Sequence variants of a minibinder against a bacterial DUF695 domain-containing protein

The target is a bacterial DUF695 domain-containing protein: MSYDLMVFIPEAAPQTPAAFQAWYHAQTEWTEGHTYDDPAITAPALRAWLVEMRQTFPDLNGDEATGDNDYETDYSIGCVVIYAAFSWSLATEALETVLRLAQKHQVGVFDPSFEANTILLPADGTMHPLPAVPPPQAQKKPWWKVW

The starting binder is: MSYEELDEAYDELAVERNAIRVEVKREKRRSRGGRSEAYVEEKAAVLEEFEDVLRRWRIALIYYHLSTNKEKTLADAEELLARAEELLAELKAF

Modelled complex:
Amino acid sequence: MSYDLMVFIPEAAPQTPAAFQAWYHAQTEWTEGHTYDDPAITAPALRAWLVEMRQTFPDLNGDEATGDNDYETDYSIGCVVIYAAFSWSLATEALETVLRLAQKHQVGVFDPSFEANTILLPADGTMHPLPAVPPPQAQKKPWWKVW
Amino acid sequence: MSYEELDEAYDELAVERNAIRVEVKREKRRSRGGRSEAYVEEKAAVLEEFEDVLRRWRIALIYYHLSTNKEKTLADAEELLARAEELLAELKAF
Repeated sequence: MSYDLMVFIPEAAPQTPAAFQAWYHAQTEWTEGHTYDDPAITAPALRAWLVEMRQTFPDLNGDEATGDNDYETDYSIGCVVIYAAFSWSLATEALETVLRLAQKHQVGVFDPSFEANTILLPADGTMHPLPAVPPPQAQKKPWWKVW
Repeated sequence: MSYEELDEAYDELAVERNAIRVEVKREKRRSRGGRSEAYVEEKAAVLEEFEDVLRRWRIALIYYHLSTNKEKTLADAEELLARAEELLAELKAF
């Protein structure tokens, strides 16, 4: 089980929750015509974010990956987004690190989990949430309640 | 409960979780191939559920300061606390 987070260039993303969801789904169709493993293709702010992120969460697809380290993370690197699939056992450290570095590099953060469904945009040196879009199917069960 | 009270409760339960991790690792080592192996496997499964609840609780607390609905976030964290305490009591009864 993974804990997935996406960072993005705020200017590339729609700023209403419904439009953001459609954009997120389009971005995650992986249709840019490259292999999504080359940091050189992404925007400078995202590349800077990734360089620091990899100090704690190395690239699972990198030359030095061993497969033995739960910190090894699957990054899918698009032109204006980076989608990271973290080990669920490290989800809290991952979220803390992603948020700290996103604020530093002024990139957006989206948590696509049904439970969180949280869109954060940088402004004035900090992060601002957009209102959550209610889930269409499981409206009576909180995102955290799996029992 | 306030955010601060929930954050402190998380820290206290995390200490309990760490102690039980060590205990279960030791019990697994001692029970390999023995009659108590199924007992320790059941305890380890409850520990895994406890860890999942603590992770979800910590995520809720991380989002508290960024949430547009702080009251809901606190209510969710309180329900996670209640579940965590149930699982801890179960773990201590093994």

All structures, and the direction of every change in binding, are computed predictions that no measurement has confirmed.

What does T73I do in the binder's third helix, where Thr73 has no lasting contact with the target? Predicted affinity rises, and this variant becomes the incumbent, the design on which the next mutation is made. Binder residues Ile73 and Tyr63 now both touch the target's Phe114, probably helping to shield its ring from water.

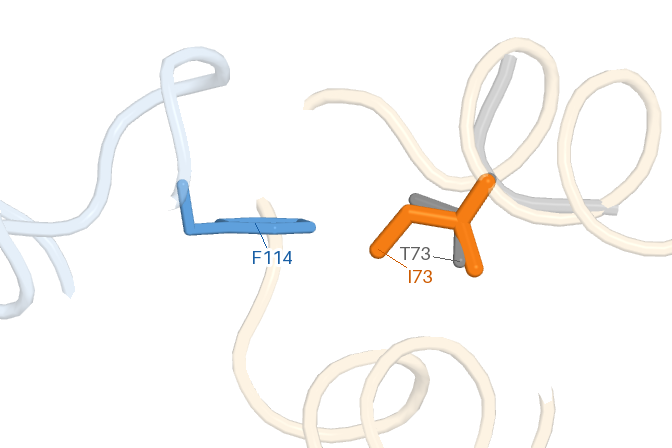
T73I beside Phe114, with the old side chain gray, the new one orange and target residues blue. Dashes in these pictures mark polar contacts in a single prediction; the text follows the consensus of the predictions, so the two can differ.

Binder Leu80, in the same helix, rests against the target's Trp144 and Trp147; how does L80V fare? It ranks worse and is dropped. Valine keeps only Trp144, and binder Ile73 loses target Phe114. The shorter side chain seems unable to span both tryptophans.

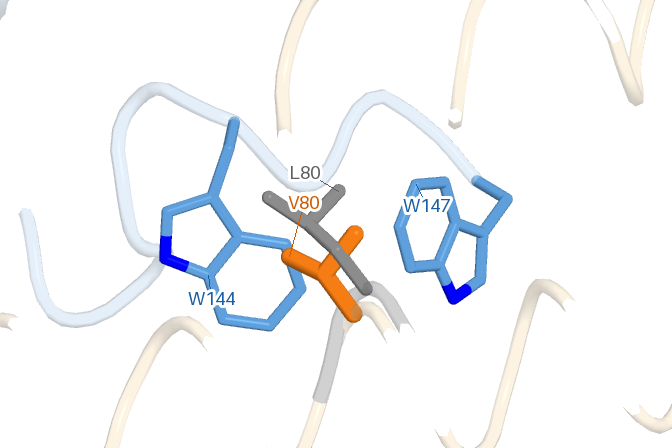
L80V with target Trp144 and Trp147.

What follows from E79D, given that binder Glu79 touches target Trp144 and forms a salt bridge with target Lys145? Predicted affinity holds about level, and the incumbent stays. Asp79 keeps neither contact, which suggests that they contribute little.

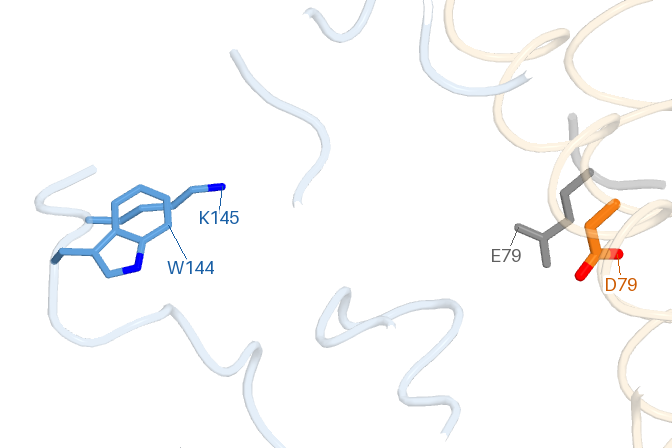
E79D near target Trp144 and Lys145.

How does I73M compare with the binder's Ile73, which lies against target Phe114? The modelled interaction gets weaker, so isoleucine remains. Methionine still reaches Phe114, and binder Arg56 gains a hydrogen bond to the backbone of target Trp143. The contacts do not explain the loss, though a more flexible side chain may cost more to hold in place.

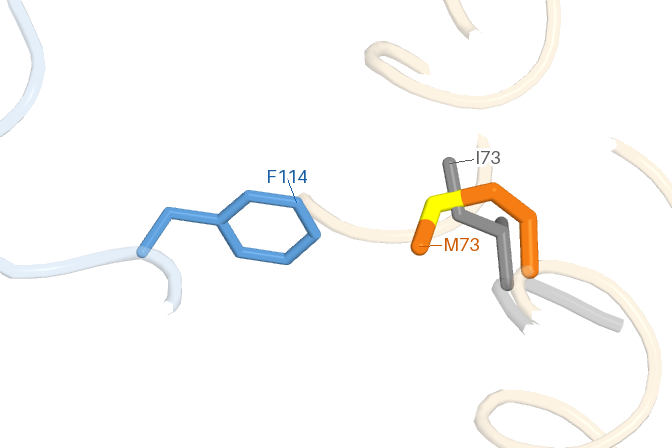
I73M next to target Phe114.

In the binder's second helix, Arg56 meets target Trp88 and Trp144; what does R56Y bring? This step is a predicted gain and is carried forward. Tyr56 keeps both partners and adds target Trp143, and its flat ring plausibly suits this aromatic cluster better than a flexible, charged chain.

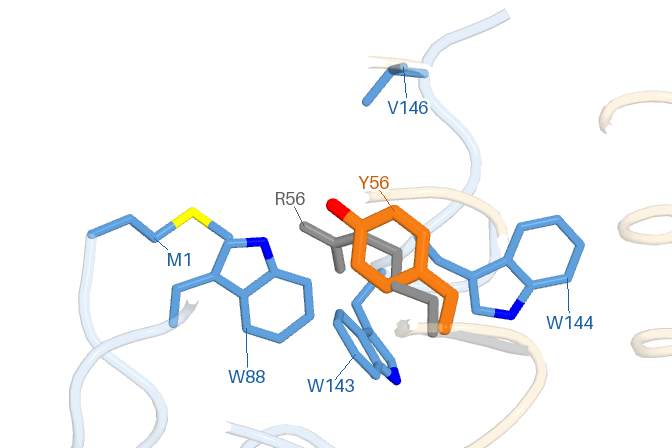
R56Y among target residues including Trp88, Trp143 and Trp144.

What happens with A60G, one turn along, where binder Ala60 only grazes target Phe114? The variant ranks better and becomes the incumbent. Gly60 also hardly meets Phe114, but binder Ile59 picks up contact with target Trp143, and binder Asp76 a hydrogen bond to target Trp144. Glycine usually destabilizes helices, yet removing the methyl group may let neighbors settle closer to the target.

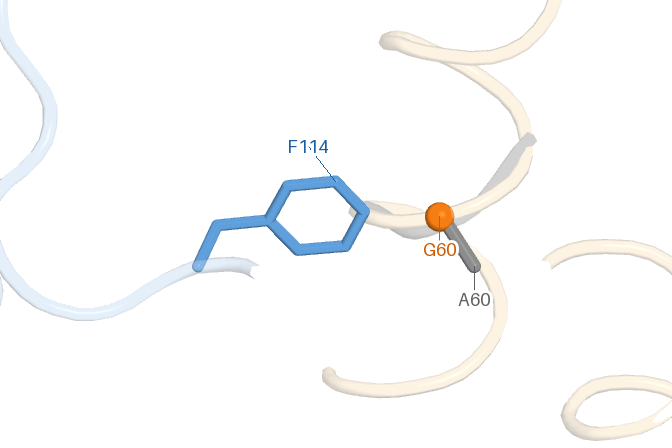
A60G alongside target Phe114.

Binder Asp52, also in the second helix, hydrogen-bonds to target Trp88; what is the effect of D52V? Predicted affinity falls, and aspartate is retained. Val52 finds no stable partner, although binder Arg55 gains contact with target Ala91. The likely cost is the hydrogen bond, which valine's side chain cannot make.

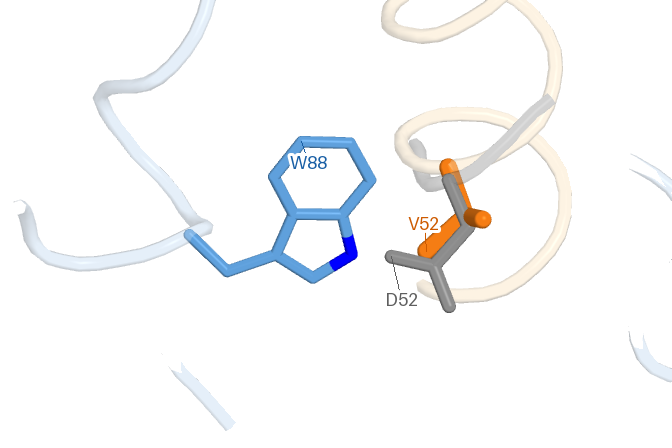
D52V with target Trp88.

Does E42R matter, earlier in that helix, where binder Glu42 has no regular target partner? The ranking is about the same, and the mutation is not kept. Arg42 does not engage the target either, so the charge reversal is presumably too remote to count.

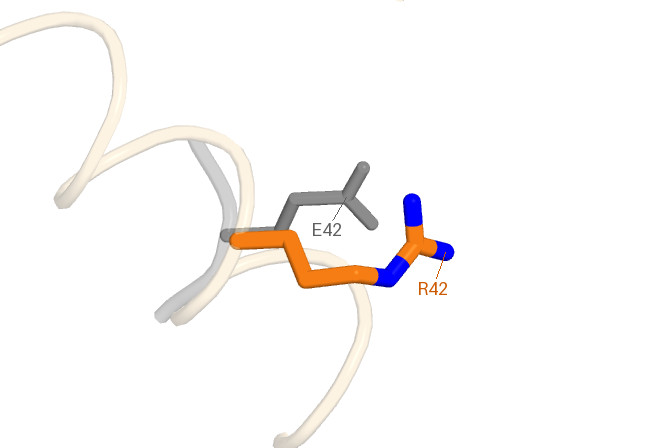
E42R, with no target residue near enough to draw.

In the binder's third helix, Asp76 touches and hydrogen-bonds to target Trp144 but lies near the like charge of target Glu115; how does D76I turn out? It is a predicted loss, leaving the incumbent in place. Ile76 makes no lasting contact, binder Ile59 loses target Trp143, and binder Glu79 loses target Trp144 and Lys145. Loosening along this target loop apparently outweighs any relief from repulsion.

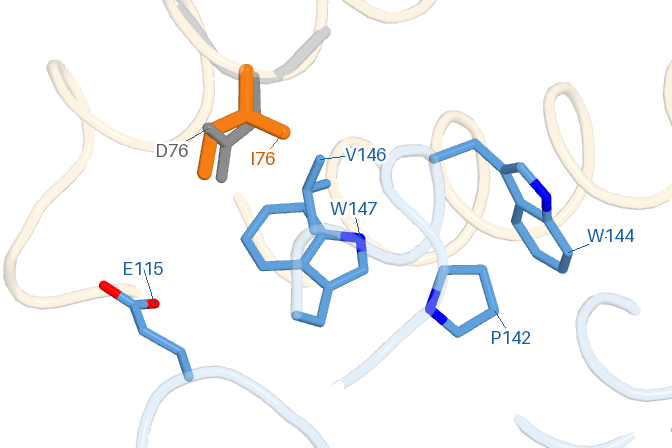
D76I amid target residues including Glu115, Trp144 and Trp147.

What comes of I62V in the second helix, where binder Ile62 sits against target Thr92, Leu95 and Glu96? The modelled interaction weakens, and the mutation is set aside. Val62 holds Leu95 and Glu96 but not Thr92, suggesting that isoleucine's extra carbon helps fill the space along this target helix.

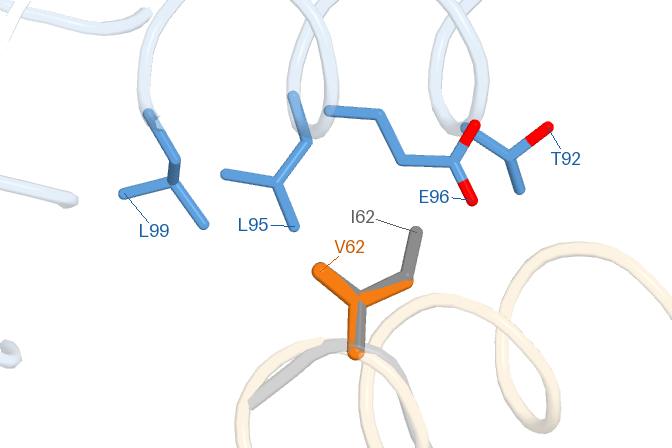
I62V facing target Thr92, Leu95, Glu96 and Leu99.

Binder Arg55 lies along target Trp88, Ser89 and Thr92 and hydrogen-bonds to the Ser89 backbone; where does R55F rank? It ranks far worse, so arginine stays. Phe55 touches target Trp88, Ala91 and Thr92 but cannot supply that bond. Binder Asp52 also loses its bond to Trp88, while binder Ile59 trades target Tyr3 and Trp88 for Thr92. The rigid ring probably unsettles the whole arrangement around Trp88.

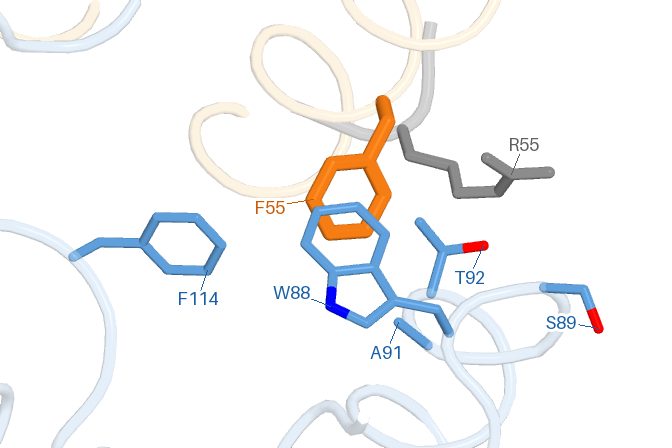
R55F with target Trp88, Ser89, Ala91, Thr92 and Phe114.

What does K72G do in the third helix, where binder Lys72 touches target Glu115 and forms a salt bridge with it? Predicted affinity scarcely moves, and the incumbent stands. Gly72 merely brushes Glu115, but binder Asn69 gains a hydrogen bond to that glutamate, which may compensate.

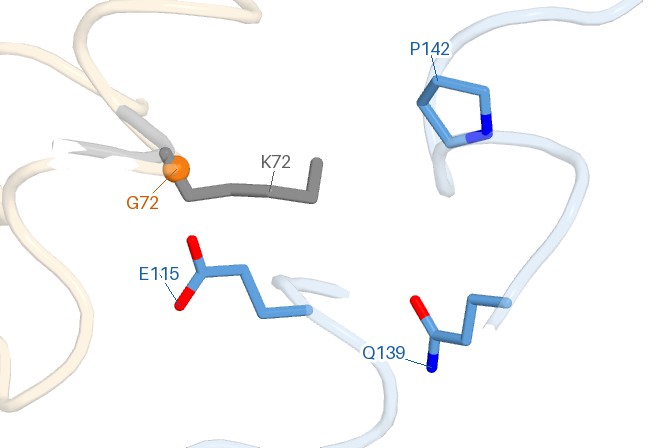
K72G near target Glu115, Gln139 and Pro142.

How does E79Y fare, replacing the binder glutamate that contacts target Trp144 and Lys145? This step ranks about level and is not adopted. Tyr79 touches Trp144, while the salt bridge and binder Asp76's hydrogen bond to Trp144 both disappear. Position 79 again looks tolerant, and that hydrogen bond alone may not explain the cost of D76I.

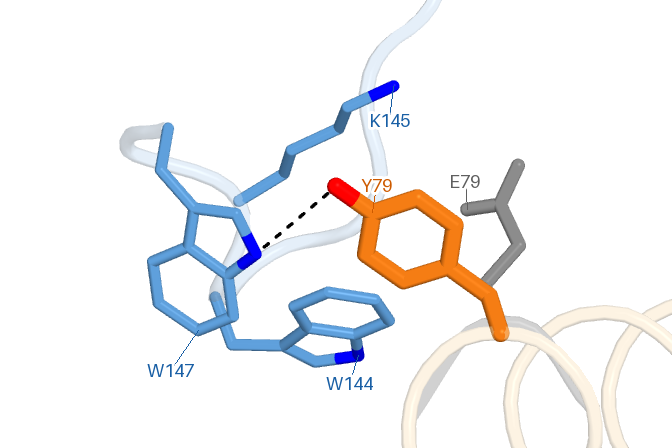
E79Y beside target Trp144, Lys145 and Trp147.

In the binder's first helix, Val22 has no sustained target contact; what results from V22E? The modelled interaction gets stronger, and the mutation joins the incumbent. Glu22 has no such contact either, so the interface offers no direct explanation.

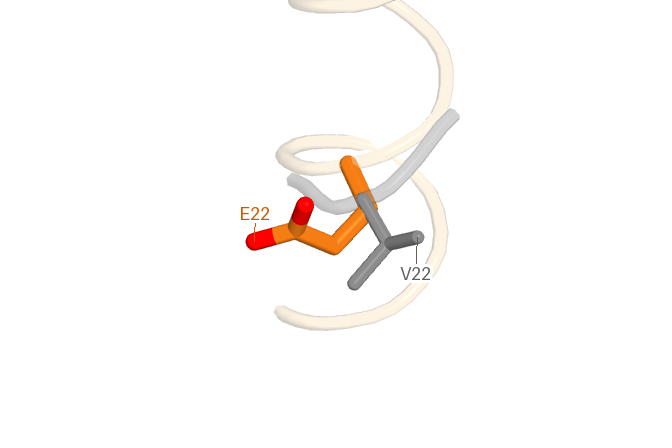
V22E, with no target residue within drawing distance.

Binder Ile59, in the second helix, nestles among target Tyr3, Trp88, Leu95, Phe114 and Trp143; what does I59L change? Predicted affinity is much the same, and isoleucine is kept. Leu59 exchanges Phe114 and Trp143 for target Ala91 and Thr92, while binder Tyr63 loses target Leu99. The pocket appears to accept either hydrophobic shape.

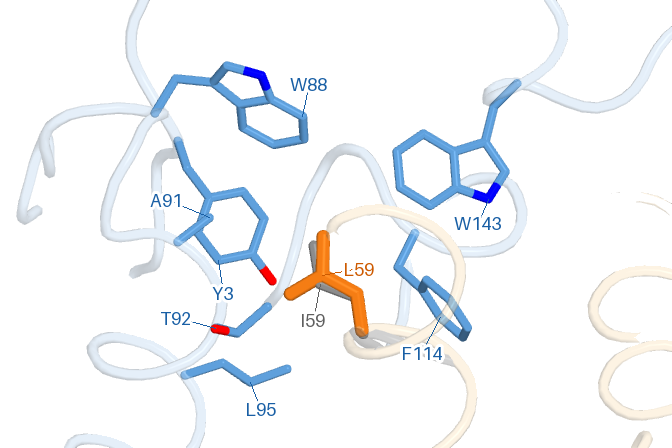
I59L among target Tyr3, Trp88, Ala91, Thr92, Leu95, Phe114 and Trp143.

The best design overall carries V22E+R56Y+A60G+T73I and ranks far better than the start, with a confidently predicted interface: MSYEELDEAYDELAVERNAIREEVKREKRRSRGGRSEAYVEEKAAVLEEFEDVLRYWRIGLIYYHLSTNKEKILADAEELLARAEELLAELKAF

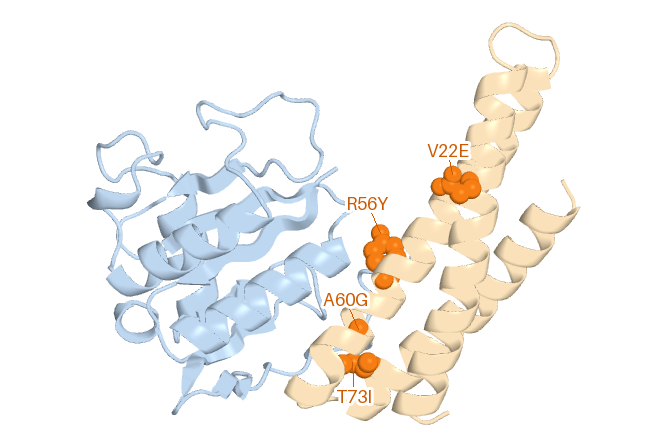
The whole complex, with the target pale blue, the binder pale orange and side chains that differ from the start as orange spheres.

The predictions favor a binder whose second and third helices cover the target's aromatic loops and the helix around Leu95. On the binder, that means tyrosine at 56 for the tryptophan cluster, isoleucine at 62 and 73, leucine at 80, isoleucine or leucine at 59, and glycine at 60. Binder Tyr63 also makes broad contact and hydrogen-bonds to target Asp111, though no step tests it.

They also favor keeping binder Asp52 and Arg55 by target Trp88, and binder Asp76 by target Trp144. Binder positions 42, 72 and 79 tolerate the mutations tried, and glutamate is preferred at 22 for unclear reasons. The changes to avoid are shortening 62 or 80 to valine, placing methionine at 73, and putting hydrophobic side chains at 52, 76 or, above all, 55.